The target is a bacterial ferredoxin, a member of the iron-sulfur electron carrier family. Its sequence is: MAYRIIETCIGCTACVKRCPTDAISGDRKALHIISPDLCIDCGACGPVCPVDAILDQYGNVQRLLKKTERPIAFVYEQSCTGCEKCVERCPFEALEMVPVNDPASFLGIVSVIEKNCTGCRECEKACPYDAIFIYRKDQVPDWLKNSRVERAA

The site spans loops and helices, mixing charged side chains with exposed backbone. The binder is an antibody Fv whose heavy chain (HC) and light chain (LC) are each numbered sequentially. It starts as: VH: QVQLVQSGAEVKKPGASVKVSCKGSGYTFTYKKIHWVRQAPGQRLEWIGEIGIRTRETKYNQKFKGRVTLTVDISASTAYMELSSLRSEDTAVYYCARDRGGDDPGGLAIWGQGTLVTVSS VL: DVVMTQSPLSLPVTPGEPASISCRSSQSLYDDEYGNLLNWYLQKPGQSPQLLIYGASDRDSGVPDRFSGSGSGTDFTLKISRVEAEDVGVYYCMQDFDTPLTFGQGTKVEIK

Backbone model:
Amino acid sequence: MAYRIIETCIGCTACVKRCPTDAISGDRKALHIISPDLCIDCGACGPVCPVDAILDQYGNVQRLLKKTERPIAFVYEQSCTGCEKCVERCPFEALEMVPVNDPASFLGIVSVIEKNCTGCRECEKACPYDAIFIYRKDQVPDWLKNSRVERAA
Amino acid sequence: QVQLVQSGAEVKKPGASVKVSCKGSGYTFTYKKIHWVRQAPGQRLEWIGEIGIRTRETKYNQKFKGRVTLTVDISASTAYMELSSLRSEDTAVYYCARDRGGDDPGGLAIWGQGTLVTVSS
Amino acid sequence: DVVMTQSPLSLPVTPGEPASISCRSSQSLYDDEYGNLLNWYLQKPGQSPQLLIYGASDRDSGVPDRFSGSGSGTDFTLKISRVEAEDVGVYYCMQDFDTPLTFGQGTKVEIK
């Protein structure tokens, strides 16, 4: 039960850098292979394949998405305690602590660096307060958008 | 704080081997490849190779023709570079380095402090 | 192997003046997904290299905005809008498009 790369792969390497567990290997222009022992079924590799060579664990073809539509992490900021567990877990260093104007949140809250995030869900698993959600950037619900906390000046 | 800390300077004779260590801290060590780069006195930087920490997959600069071996000890968060059959021209500072964050590698952003290896008779 | 060629190799500067360094690659460094895979480093005397610019034009965290990168394909430029004394050292371009990763010869920037 793992994502698979099939023989239509052109070896463009786009998927390699998106894997949170370094499960994808291959040389440029050669067929790439996903190690089933290392794959965590996160789907971060799927949206970048230009030739639809990636199948999910159920055999469904993963489709290329525009960068503006790819899933990333979003934080329900009112539930964030500043514990940093998600920052420690993120393999892409896509999370940073930012200070806020709230005495109850003196540790700050976590903010997502969108250009670094692959949507791999490791931060979602790591958050003990269930404050992190993965959505396509074009499909973020209003309740999540409206959760923002004022940053410190 | 993301850091790479290397082992100390080494003096070796021609024909010997050297093993340089590189300990990563401040991040989950298995998440990023480790690259090795050297710089002989007055020379440009020269890439030696890279190792994927989980896969142990290596890529080597062919210039070293099988004299270099890259390994890791995940439990110690440490990567190693072993260079064998040392020659005087292998005298250099040896660096380990890691990519920046994100899915774009963005170059070698985090560097160790360097390890001077001196090969002399 | 991708050959990286820098010019000039030596660049004496007066503090407060602009500086410009050219880097040429033997093949295009443009990747359809990731853009131009060209990076700039500064190595100050006695120090490890430090990343200045990645992706041809993006500054690394903490790099002053007087540093800017430009170019595409095979021709790239690093500019320092106003050189400061702390900017002395050797500047390298590096490509990470294909292995082996390769560096330019270096450009030594020094106060004249």

All structures and binding effects here are computed, and none is measured. Each step is compared with the baseline, the best design so far.

The first step pairs HC Lys33Glu in CDR-H1 with HC Pro105Lys in CDR-H3, and it lowers predicted affinity. In the baseline, Lys33 only grazes target Asp22, and Pro105 grazes target Lys17. The variant cannot be placed reliably on the target, so contacts do not explain the loss. Neither mutation is kept.

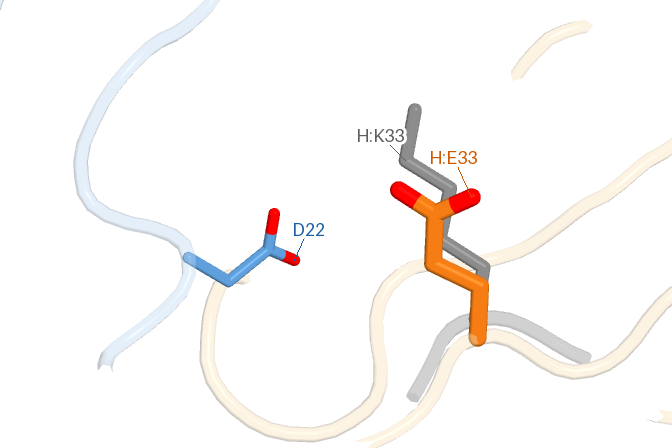
HC Lys33Glu near target Asp22, overlaid on the baseline pose, with the old side chain gray, the new one orange and target residues blue. These views use one predicted model apiece and draw its polar contacts as dashes; only those that persist from model to model count as bonds in the text.

The outcome of HC Asp103Tyr, in CDR-H3, is a large predicted gain in binding. The aspartate lies against target Arg18 and Thr118, forming a salt bridge with the arginine. Tyrosine gives up that bridge but retains both neighbors and also reaches target Lys17, Phe92, Asn116 and Cys117. Filling this space with an aromatic ring appears to be worth more than the charge pair. This variant becomes the baseline.

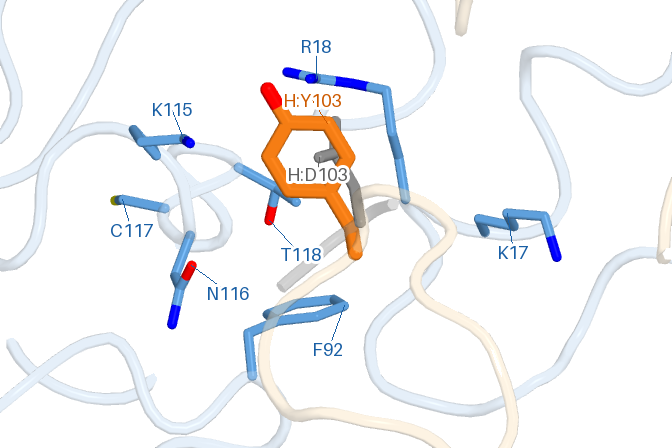
HC Asp103Tyr among target Lys17, Arg18, Phe92 and Lys115 through Thr118.

Together, HC Lys32Leu in CDR-H1 and HC Pro105Gln decrease the binder's modelled affinity. Position 32 skims target Pro91 and Glu93 either way, though leucine loses a faint contact with target Phe92. Pro105 now rests against target Lys17, which glutamine hardly reaches. Looser packing may be the cost, but the mutations cannot be separated, and both are dropped.

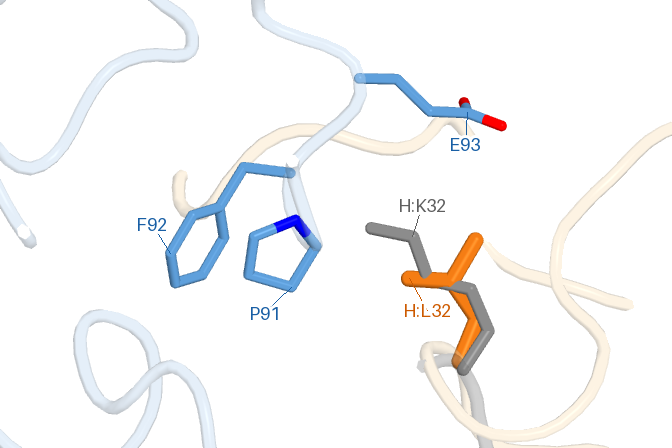
HC Lys32Leu beside target Pro91, Phe92 and Glu93.

HC Arg54Thr, in CDR-H2, is predicted to be affinity-reducing. Arginine leans on target Thr21, whereas threonine merely brushes target Leu38. The shorter side chain probably cannot span the gap to Thr21, and the baseline keeps arginine.

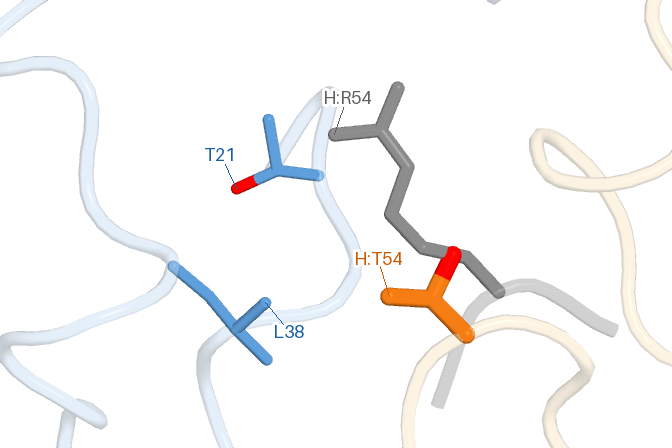
HC Arg54Thr with target Thr21 and Leu38.

For LC Phe97Gln, in CDR-L3, the computed verdict is neutral. Phenylalanine lies against target Arg28 and hydrogen-bonds to it through its own backbone, while glutamine makes no lasting contact. Target Arg28 also trades its salt bridge with LC Asp31 for one with LC Asp98, a rearrangement that may cushion the loss of the ring. The baseline stands.

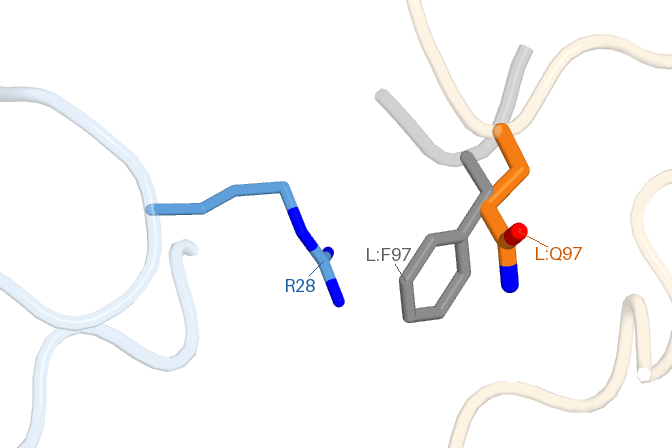
LC Phe97Gln beside target Arg28.

Combining HC Thr55His in CDR-H2 with HC Gly101Val in CDR-H3 lowers expected affinity. Histidine sits against target Asp22, as threonine does. Valine packs against target Glu93, where glycine only skirts target Phe92, Glu93 and Asn116. These contacts offer no clear reason for the decline, and neither mutation goes forward.

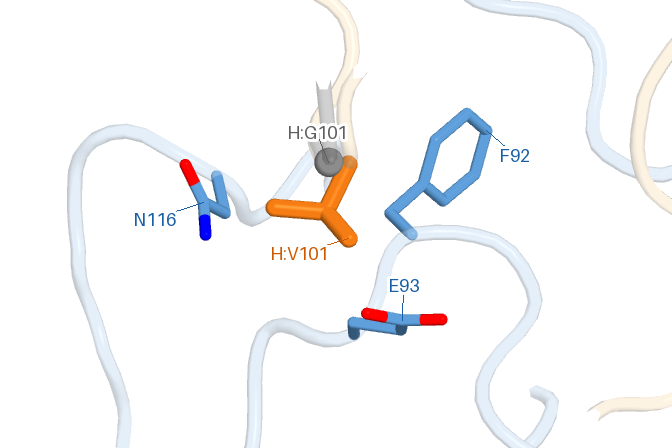
HC Gly101Val with target Phe92, Glu93 and Asn116.

The outcome of HC Arg54Tyr is a predicted loss of binding. The ring settles against target Leu38 and abandons arginine's contact with target Thr21. Threonine loses that contact too, which suggests that reaching Thr21, or carrying a positive charge here, matters more than bulk. Arginine stays.

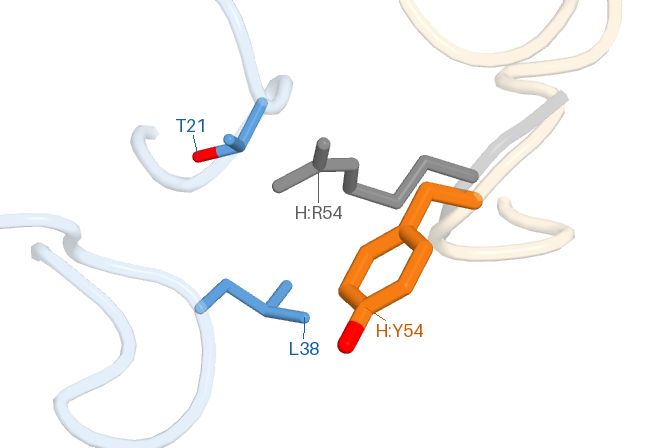
HC Arg54Tyr with target Thr21 and Leu38.

Within the binder, HC Tyr31Phe in CDR-H1 and HC Glu57Arg in CDR-H2 jointly increase predicted affinity. Phenylalanine loses the hydroxyl's hydrogen bond to the backbone of target Arg89 but still covers target Arg89, Cys90 and Pro91. Where Glu57 scarcely meets target Ser25, arginine packs against it and hydrogen-bonds to the backbone of target Asp22. Those added contacts could account for the gain, although neither mutation is tested alone. Both enter the baseline.

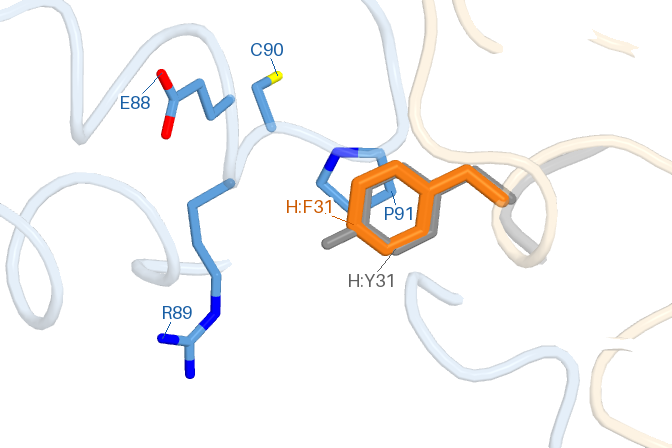
HC Tyr31Phe beside target Glu88, Arg89, Cys90 and Pro91.

HC Arg57Trp is computed to be affinity-reducing. Tryptophan preserves the contact with target Ser25 but loses the hydrogen bond to the target Asp22 backbone. Glutamate also lacks that bond, so the position seems to suit a long, positively charged hydrogen-bond donor. The baseline retains Arg57.

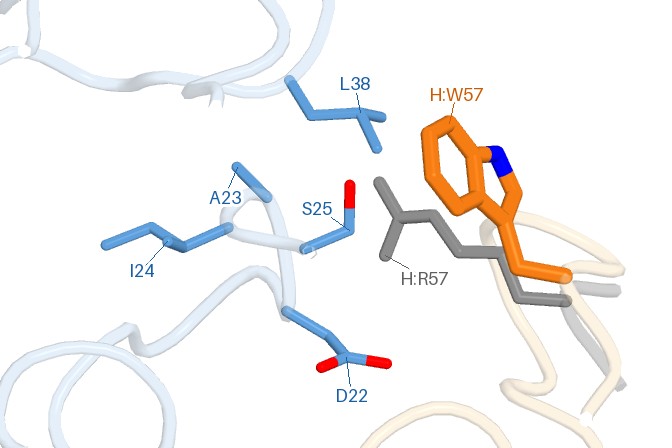
HC Arg57Trp with target Asp22 through Ser25 and Leu38.

For HC Thr28Arg in CDR-H1 with LC Tyr54Trp in the framework, the predicted verdict is a loss. The threonine lightly touches target Glu88, and its replacement brings a positive charge close to target Arg89. The tyrosine hydrogen-bonds to target Lys115, which tryptophan only brushes. Repulsion, the missing bond or both could be responsible, and the pair is set aside.

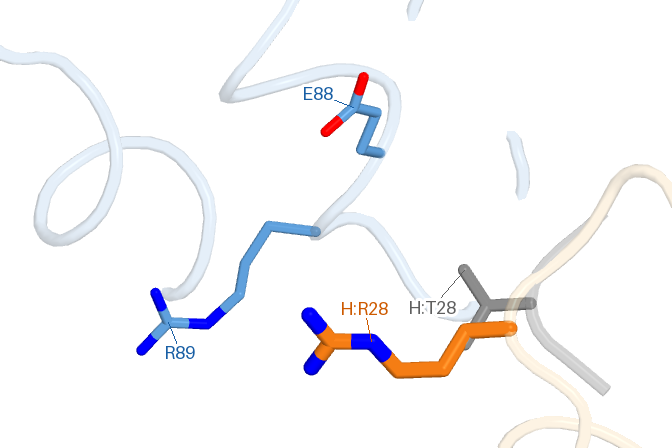
HC Thr28Arg near target Glu88 and Arg89.

LC Phe97Tyr leaves modelled affinity about unchanged. Tyrosine keeps both the packing and the backbone hydrogen bond with target Arg28, and its hydroxyl appears to add nothing. Given the similar result with glutamine, this position looks tolerant. Phenylalanine remains in the baseline.

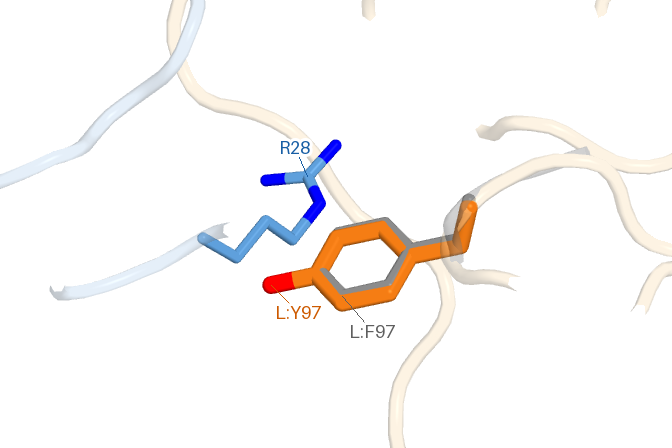
LC Phe97Tyr beside target Arg28.

The outcome of HC Gly102Ser in CDR-H3 with LC Asp31Tyr in CDR-L1 is a large predicted loss of binding. Glycine forms a backbone-to-backbone hydrogen bond with target Phe92, while serine only grazes target Phe92 and Asn116, perhaps because a side chain hinders close approach. The LC tyrosine packs against target Cys12 and Ala14 and hydrogen-bonds to their backbone, but forfeits aspartate's salt bridge with target Arg28. The new contacts apparently fall well short of replacing the old ones, though either mutation could dominate. Both are discarded.

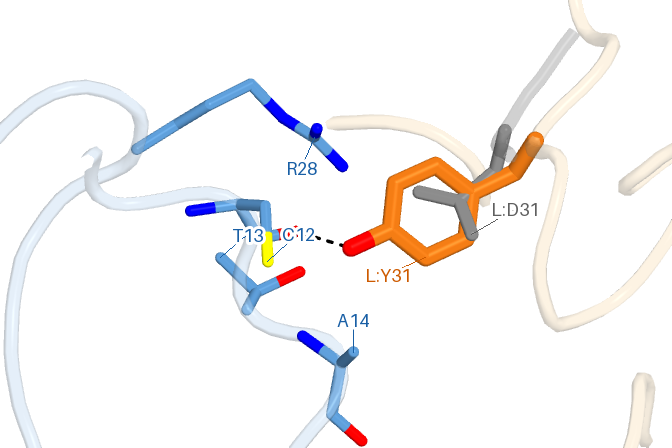
LC Asp31Tyr with target Cys12, Thr13, Ala14 and Arg28.

Within CDR-H3, HC Gly101Pro and HC Pro105Lys together increase expected affinity. Pro101 rests against target Glu93, firming up glycine's marginal contact, while Lys105 has less contact with target Lys17 than the proline it replaces. Contacts alone do not explain the gain, since Val101 also reaches Glu93 in a losing pair, and Lys105 appears in another. Moving the proline may favor the loop's bound shape. Both mutations join the baseline.

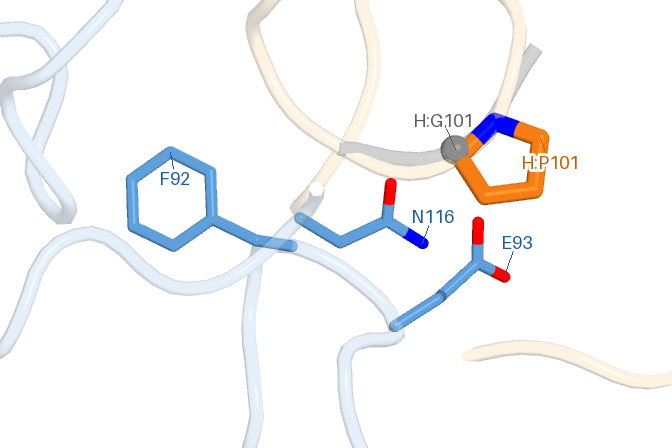
HC Gly101Pro with target Phe92, Glu93 and Asn116.

The CDR-H3 pair HC Arg98Leu and HC Arg100Glu is predicted to be strongly affinity-reducing. Arg98 forms a salt bridge with target Glu93, and Arg100 sits near the like charge of target Lys115; neither replacement holds a target contact. Hydrogen bonds from HC Thr28 to the target Glu88 backbone and from LC Tyr54 to target Lys115 also vanish. HC Tyr27 and HC Thr55 gain packing with target Glu88 and Leu38, respectively, but HC Lys105 now brings its own charge near Lys115. The lost bridge and wider rearrangement plausibly outweigh any relief of repulsion, and the baseline is unchanged.

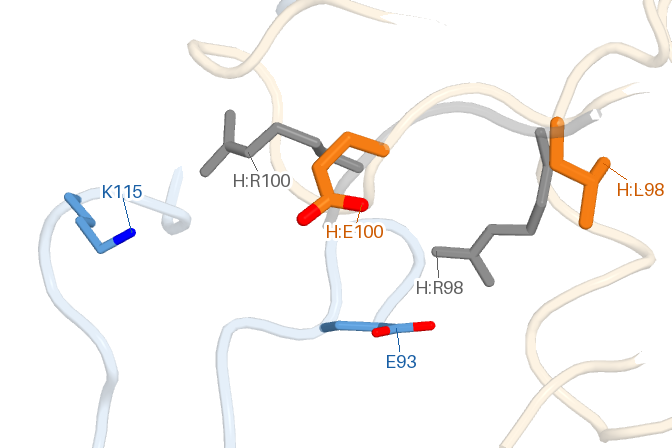
HC Arg98Leu and Arg100Glu with target Glu93 and Lys115.

The best design carries HC Tyr31Phe, Glu57Arg, Gly101Pro, Asp103Tyr and Pro105Lys, with the LC unaltered. It is predicted to bind far better than the start, and its interface is modelled with confidence. Its sequence is: VH: QVQLVQSGAEVKKPGASVKVSCKGSGYTFTFKKIHWVRQAPGQRLEWIGEIGIRTRRTKYNQKFKGRVTLTVDISASTAYMELSSLRSEDTAVYYCARDRPGYDKGGLAIWGQGTLVTVSS VL: DVVMTQSPLSLPVTPGEPASISCRSSQSLYDDEYGNLLNWYLQKPGQSPQLLIYGASDRDSGVPDRFSGSGSGTDFTLKISRVEAEDVGVYYCMQDFDTPLTFGQGTKVEIK

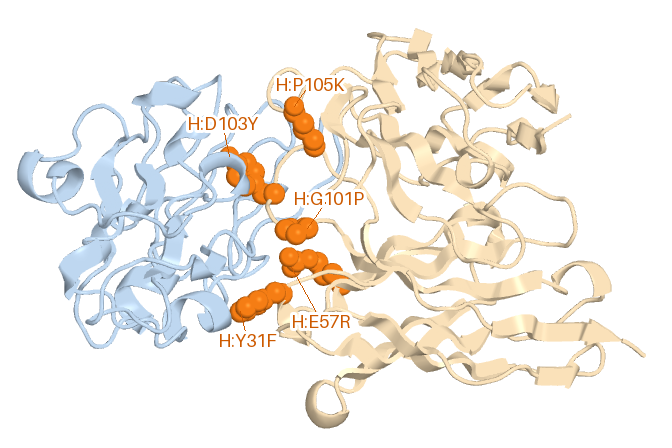
The final complex, with the target pale blue, the binder pale orange and side chains that differ from the start as orange spheres.

Against this target, the predictions most clearly favor tyrosine at HC 103, spreading its ring across target Lys17, Arg18, Phe92, Asn116 and Thr118. They also favor arginine at HC 54, reaching target Thr21, and at HC 57, bonding to the target Asp22 backbone.

Evidence from paired mutations is less certain. It supports HC Arg98 opposite target Glu93, LC Asp31 opposite target Arg28, HC Gly102 against the target Phe92 backbone and LC Tyr54 bonded to target Lys115. It also supports HC Pro101 together with Lys105, and an aromatic ring at HC 31 over target Arg89 to Pro91. LC 97 accepts phenylalanine, tyrosine or glutamine. LC Glu33 and Tyr34 contact the surface around target Ala14 but remain untested.

The predictions argue against swapping the CDR-H2 arginines at 54 and 57 for aromatics and, more tentatively, against placing positive charge beside target Arg89, adding a side chain at HC 102, or leaving target Glu93 or Arg28 without an oppositely charged partner.